Designing a minibinder against RecU

The target is the Holliday junction resolvase RecU from Bacillales.

Target sequence: MATSEYQKQVGRGNRGMALESKIDHTNSLYALKNIALVNKRATPVKVTRSKGTKVISGFFEAKSTVDYDGTYKGRSVAFEAKSLKGKSFPLSMIADHQFRYLYNAQDHGAKAFLIVEFRDTDETFLTPFSVIEYYQRRAEKGGRKSIPLEDFSIHGFWVDRGRGVQMDYLAQLDRWIDKEG

Starting binder sequence: MVEGYRTLRQEIRIRDLGDGTELITLHLELEISPDDSMLDLVILVRDALLDEEGLMRSDVIAGEFHAERDPERNTARLIIDVRYPAYARERQ

Structure prediction before any mutation:
Amino acid sequence: MATSEYQKQVGRGNRGMALESKIDHTNSLYALKNIALVNKRATPVKVTRSKGTKVISGFFEAKSTVDYDGTYKGRSVAFEAKSLKGKSFPLSMIADHQFRYLYNAQDHGAKAFLIVEFRDTDETFLTPFSVIEYYQRRAEKGGRKSIPLEDFSIHGFWVDRGRGVQMDYLAQLDRWIDKEG
Amino acid sequence: MVEGYRTLRQEIRIRDLGDGTELITLHLELEISPDDSMLDLVILVRDALLDEEGLMRSDVIAGEFHAERDPERNTARLIIDVRYPAYARERQ
């Protein structure tokens, strides 16, 4: 007789809905409302063995790009989402391949950014990749290896609800574009 | 662990590999629908494990899976291994 185990809600404590889930839901509503087409890239999976429909084995492939890309108002967007506790964003949270991809996307004219959530204050920012590059260069010259929350308030764009979605981050992309122009 | 599925058995073990990385091994048995795709289920379970442990998909260095369904009982057994940098859990 097999032993049954039942799980009550035992999650990440009081973290609430994960940032990726909020973005996925928002992206679905963007598509439904005909605002933007933003896709979450699937994690590549390689099946190395199968036996009919009953058995599969394999491995998860490493990613070479960021998690999200899409088209908004005729522009390419590419971004990664990061969520943390505390009030300082360590630069090491950005994987080397993510940095390289965002750099290259920006160099080819895409709007490259991060969506950064600070869970202790429940604040989320759209952060241009150029801001990340600035802090990375400072760190390489012996400066601090993190970005404090207040610098996201200064250099980033605070994300709020709008256009029928909980997390209207593309409205902040519009503000970023307008500020540049 | 996995929303929408009844967990019959769950075991999680974490092993320090000694090189600054850790390995999580999940053994999971679920009640499933006859129509569930095994590949889709593997991806869903991996993501649920990552969320449970406070890891992001971008933290994963390498991972392996094995999944086997029992169509008579409408159950699946999954074994999922994920290797990640030890510091990734410290962010949580």

All structures and binding outcomes here are computed predictions, with no affinity measurements behind them.

1. The first variant makes two substitutions, I14V and G63A, in the starting binder, our initial reference. Ile14, in the binder's first strand, has no stable target contact; Gly63, in its third, forms a backbone hydrogen bond with target Phe60. The variant scores above the reference and replaces it. Val14 pairs its backbone with target Tyr6, while Ala63 keeps the hydrogen bond and adds a methyl group against Phe60. Better strand pairing, extra nonpolar contact or both may be responsible.

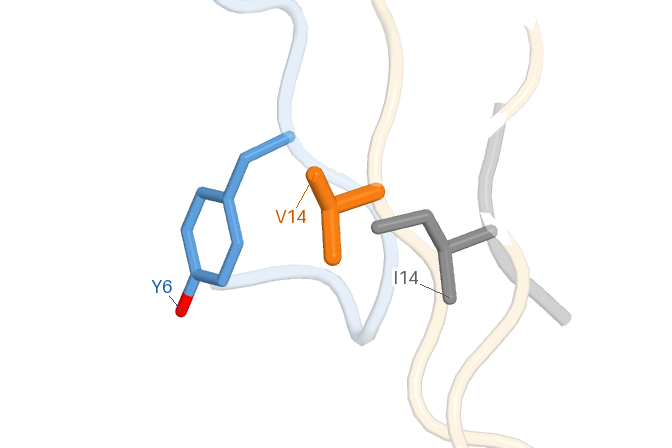
I14V near target Tyr6, with the old side chain gray, the new one orange and target residues blue. In every panel, a dashed line is a polar contact in that particular model; the text goes by what most predictions agree on, which may be fewer bonds.

2. Next come I12F, Y87V and Q92M. Binder Ile12 pairs with target Lys8, loop residue Tyr87 hydrogen-bonds to target Ser92 and leans on Met93, and binder Gln92 grazes target Lys85. The set is predicted to be tolerated, without gain, so the reference stays. Phe12 loses the pairing and Met92 has no lasting contact, but Val87 meets target Leu84, Lys85, Pro90 and Met93. Gains and losses may cancel.

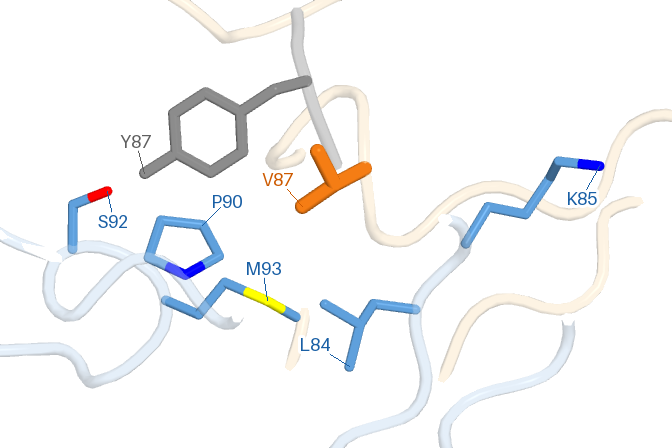
Y87V with target Leu84, Lys85, Pro90, Ser92 and Met93.

3. M38K, E64I and E68K alter the binder's helix and third strand. Met38 rests on target Ile56, Glu64 brushes target Gly58 and Phe59, and Glu68 lies against target Val55. Predicted affinity falls, and the variant is dropped. With no reliable pose, its contacts are unknown. A charged lysine may suit the nonpolar Ile56 poorly, and losing two acids may hurt beside a lysine-rich target segment.

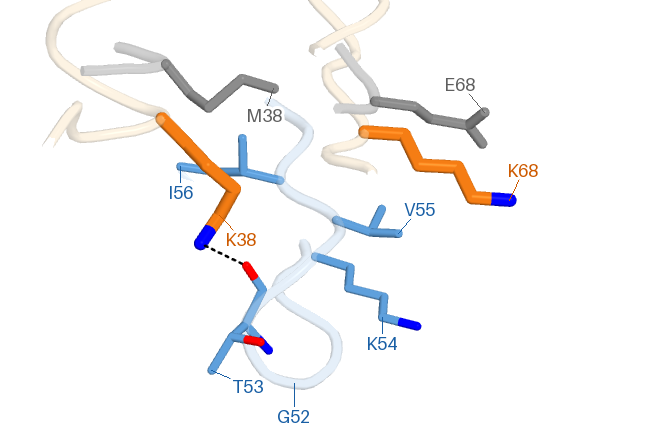
M38K and E68K beside target residues Gly52 through Ile56.

4. M1Y, R13Y and E64Y introduce tyrosines where binder Met1 touches target Val10, Arg13 lies along target Gln7, and Glu64 skims target Gly58 and Phe59. This variant ranks worse and is set aside. Its placement is uncertain; the rigid rings may fit these strand surfaces less well than flexible side chains do.

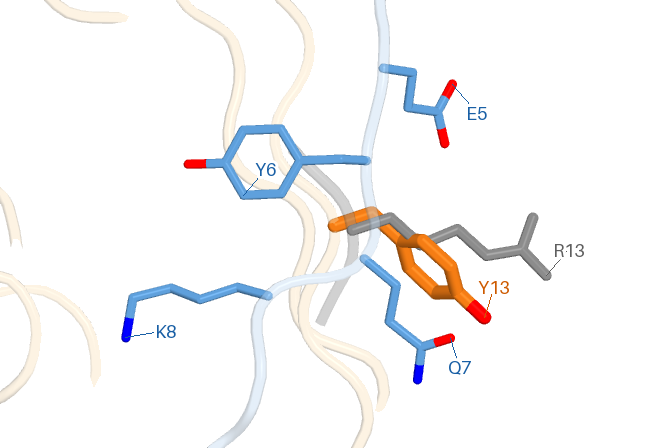
R13Y alongside target Glu5, Tyr6, Gln7 and Lys8.

5. R46W, E52Y and E53D all lie in the binder's helix. Arg46 contacts target Phe60, Glu52 lightly touches the target loop from Val10 to Gly13, and Glu53 forms a salt bridge with target Lys8. The variant scores level with the reference, which is retained. The pose shifts: Trp46 still meets Phe60, Tyr52 reaches target Gln9 and Val10, and the shorter Asp53 loses the salt bridge. New packing may offset that loss.

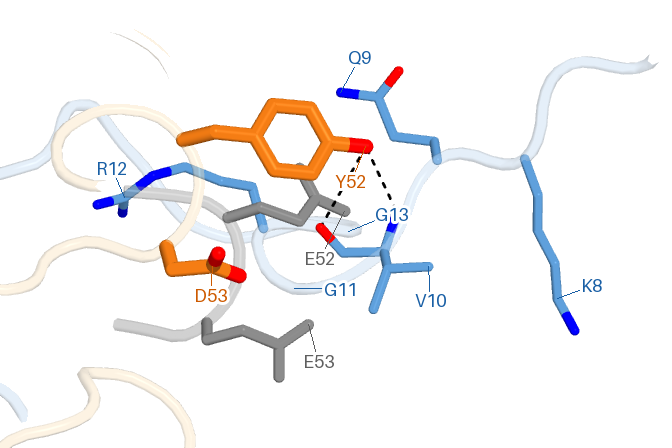
E52Y and E53D by the target stretch from Lys8 to Gly13.

6. L39W, R46K and E68W replace binder residues that sit against target Val45, Phe60 and Val55, respectively. The combination is predicted to be severely damaging and is discarded. No dependable complex emerges. Tryptophan may be too bulky for the space at Val45, though the other substitutions could contribute.

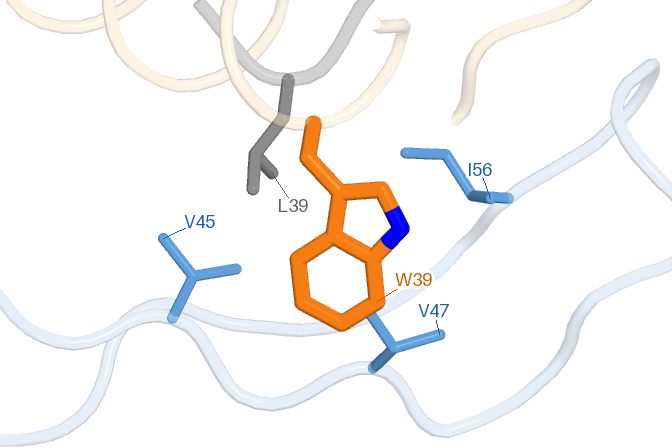
L39W near target Val45, Val47 and Ile56.

7. Consider R13M, E52F and E53K. In the reference, Arg13 contacts target Gln7, Glu52 grazes the loop around target Gly11, and Glu53 bridges to target Lys8. The variant scores far below the reference, which stands. The model cannot place it with confidence. Since an aromatic 52 and loss of the salt bridge were tolerated in variant 5, charge reversal near Lys8 or the loss of Arg13 is the likelier cause.

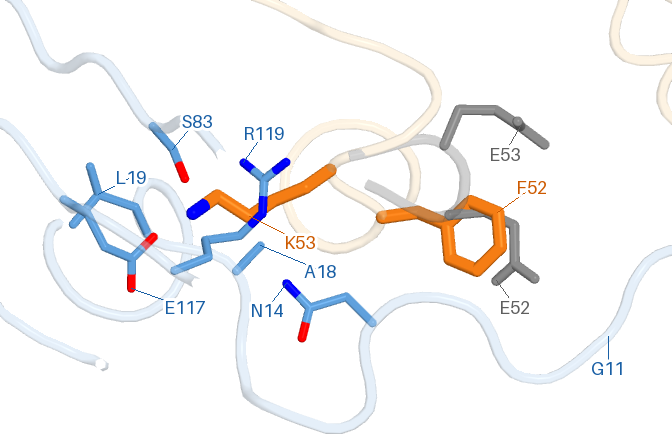
E52F and E53K, laid onto the earlier design's pose, with target Gly11, Asn14, Ala18, Leu19, Ser83, Glu117 and Arg119.

8. V14K, I43L and A63V change the binder residues that pair with target Tyr6, touch target Val45, and lie against target Phe60, respectively. Predicted affinity falls sharply, and none is kept. Without a trustworthy pose we can only infer a cause: there may be room beside Phe60 for a methyl group but not for branched valine.

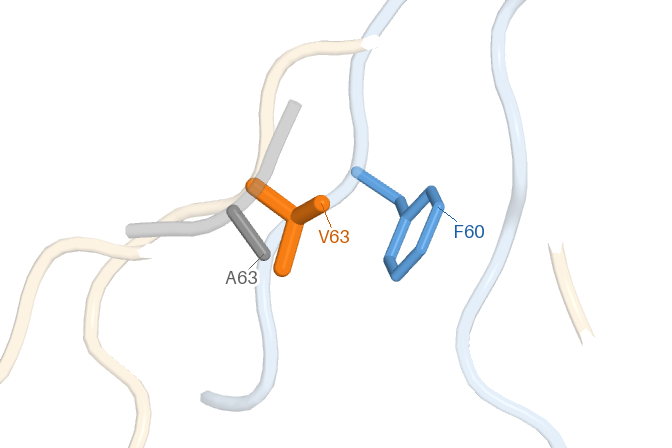
A63V next to target Phe60.

9. This variant carries F65L, E90Q and R91F. Binder Phe65 nestles among target Val45 and residues Ile56 through Phe60, with a backbone bond to Gly58. In the binder's tail, Glu90 brushes target Lys85, while Arg91 hydrogen-bonds to the backbone of target Ser83 and touches Leu84 and Met93. The variant ranks far worse and is dropped. No clear binding mode remains. Leucine probably cannot cover the surface that the ring did, although the tail substitutions may share the blame.

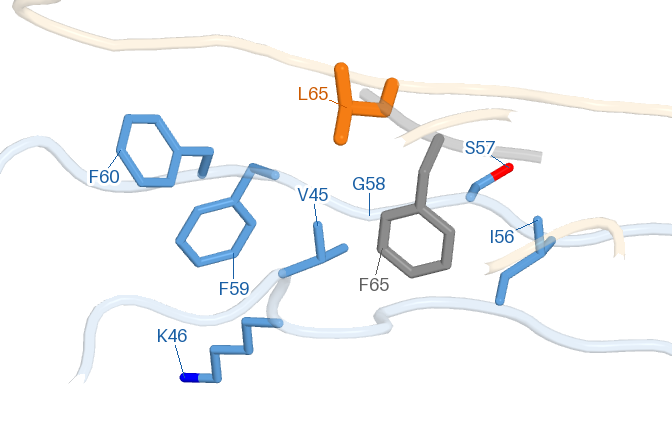
F65L among target Val45, Lys46 and Ile56 through Phe60.

10. E52A, E53D and R91I revisit the binder's light contact near target Gly11, its salt bridge to target Lys8, and its tail contacts with target Ser83, Leu84 and Met93. Predicted affinity barely moves, and the reference is unchanged. Ala52 and Asp53 make no persistent contacts, and Ile91 only skims target Lys85. These interactions appear dispensable here, though a new backbone hydrogen bond from binder Arg57 to target Glu20 may compensate.

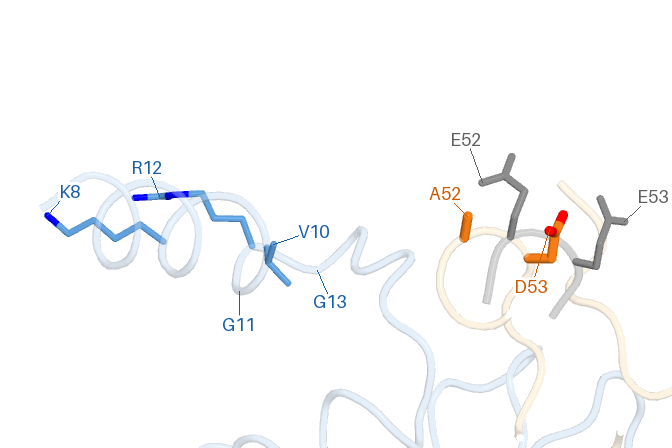
E52A and E53D near target Lys8 and Val10 through Gly13.

11. E11R, A63K and A67L affect the binder's strands. Glu11 hydrogen-bonds to target Gln7, while Ala63 and Ala67 pair their backbones with target Phe60 and Ile56. The variant scores below the reference and is not adopted. Its pose is unresolved, but larger side chains at 63 and 67 could push the paired strands apart.

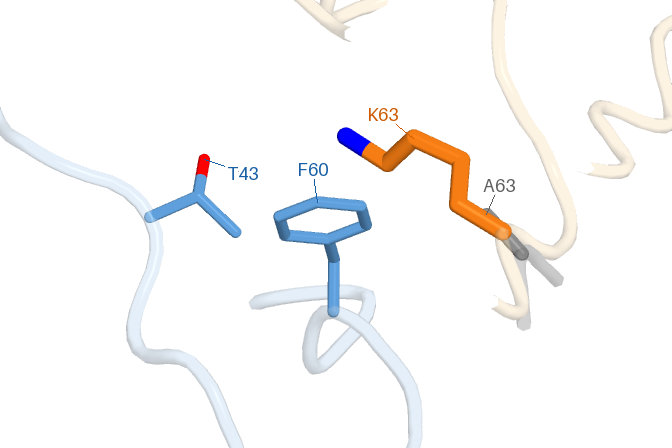
A63K with target Thr43 and Phe60.

12. In I43Q, M56S and Y87M, the outgoing binder residues are Ile43 against target Val45, loop residue Met56 against target Ala81, and Tyr87 at target Ser92 and Met93. The set is predicted to be advantageous and becomes the reference. Gln43 contacts target Ala42 and Thr43, hydrogen-bonding to the latter's backbone, and binder Asp47 gains a salt bridge with target Lys40. Ser56 and Met87 have no stable contacts. The new polar interactions may explain the gain, but no substitution is tested alone.

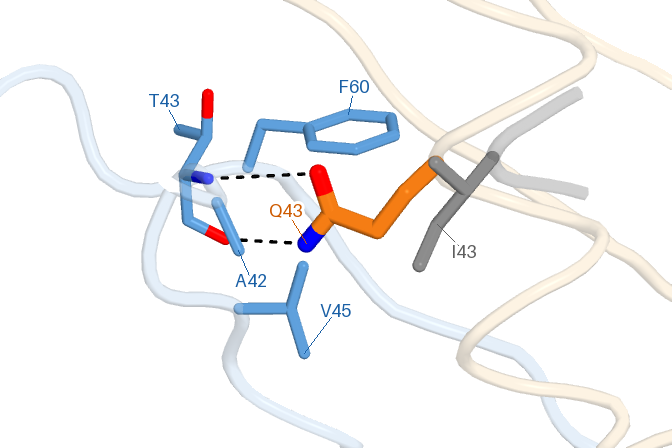
I43Q near target Ala42, Thr43, Val45 and Phe60.

13. L39A and A67R both concern target Ile56, which binder Leu39 touches and Ala67 pairs with through the backbone. The variant ranks far worse, leaving the reference in place. No convincing pose is found. Alanine may leave a gap in the nonpolar patch, while arginine may crowd the strand pairing.

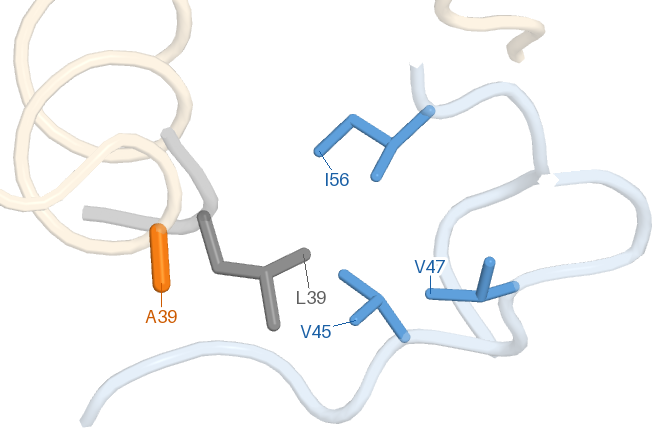
L39A, laid onto the earlier design's pose, with target Val45, Val47 and Ile56.

14. E64W and H66I flank binder Phe65. Glu64 lightly touches target Gly58 through Phe60, and His66 hydrogen-bonds to target Ser57. Predicted affinity falls steeply, so both are discarded. The binder's position becomes uncertain. Isoleucine cannot make the side-chain hydrogen bond, and as in variants 3 and 4, this strand face may prefer glutamate at 64 to a hydrophobic residue.

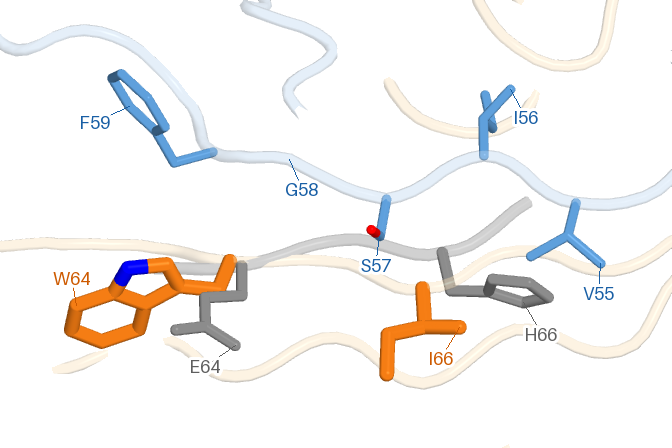
E64W and H66I along target Val55 through Phe59.

15. R46F, R57A and A62G come together. Binder Arg46 hydrogen-bonds to target Thr43 and touches Phe60. Loop residue Arg57 bonds to the backbone of target Arg41 and forms a salt bridge with Asp67, but sits near the like-charged Lys40. Binder Ala62 has no stable contact. The variant scores far above the reference and takes its place. Phe46 lies against Thr43 and Phe60, Ala57 hydrogen-bonds to Asp67 through its backbone, and Gly62 remains out of contact. Elsewhere, binder Asp51 and Glu52 gain hydrogen bonds to target Arg12 and Gly11, while Gln43 loses its Thr43 bond. Aromatic packing and relief of repulsion plausibly help, though their shares cannot be separated.

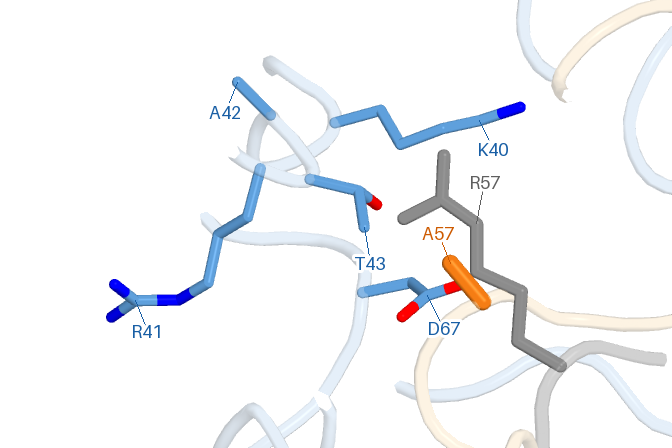
R57A with target Lys40, Arg41, Ala42, Thr43 and Asp67.

16. M38F, H66Y and R91W place larger aromatics in the binder. Met38 rests on target Ile56, His66 now only grazes target Val55 through Ser57, and Arg91 brushes target Arg15 and Arg119. The variant ranks worse and is dropped. Phe38 spreads over target Lys54 through Ile56, Tyr66 meets Val55 and Ser57, and Trp91 reaches Arg15, Met17 and Ala18. However, binder Glu90 loses its salt bridge to target Arg12, and Ile12 loses contact with target Val10. Those losses may outweigh the added packing.

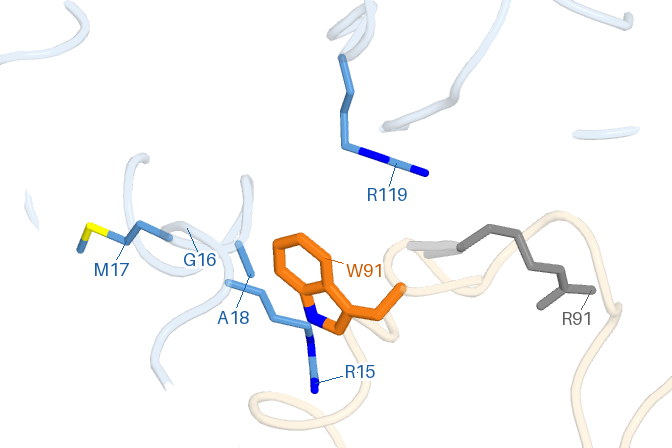
R91W by target Arg15, Gly16, Met17, Ala18 and Arg119.

The best design is variant 15, which ranks far better than the start and has a confidently predicted interface. It carries I14V, I43Q, R46F, M56S, R57A, A62G, G63A and Y87M.

Final binder sequence: MVEGYRTLRQEIRVRDLGDGTELITLHLELEISPDDSMLDLVQLVFDALLDEEGLSASDVIGAEFHAERDPERNTARLIIDVRYPAMARERQ

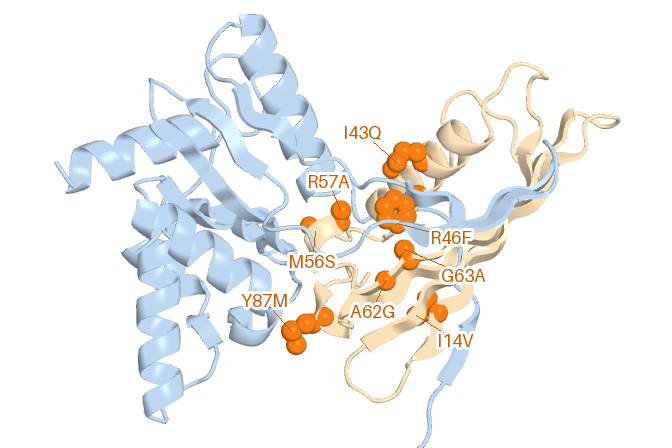
The final complex, with the target pale blue, the binder pale orange and side chains that differ from the start as orange spheres.

The predictions favor a binder that pairs with two target strands: binder Ile12, Val14 and Asp16 along target Lys8, Tyr6 and Ser4, and binder Ala63, Phe65, Ala67 and Arg69 along target Phe60, Gly58, Ile56 and Lys54. The nonpolar patch of target Val45, Ile56 and Phe60 appears to want an aromatic ring at binder 65, medium-sized hydrophobic residues at 38 and 39, and small ones at 63 and 67, with phenylalanine fitting well at 46.

Around this core, the final model favors small residues at binder 56 to 58, where Ser56, Ala57 and Ser58 hydrogen-bond among target Glu20, Asp67 and Glu80. Charges are complementary, with binder Arg13 and Arg15 facing target Glu5, and binder Glu53, Asp59 and Glu90 facing target lysines and arginines. Because substitutions always came in groups, the cautions are tentative: avoid bulk at binder 63 and 67, hydrophobic residues at 64, shrinking Leu39 or Phe65, and positive charge near target Lys8 or Lys40.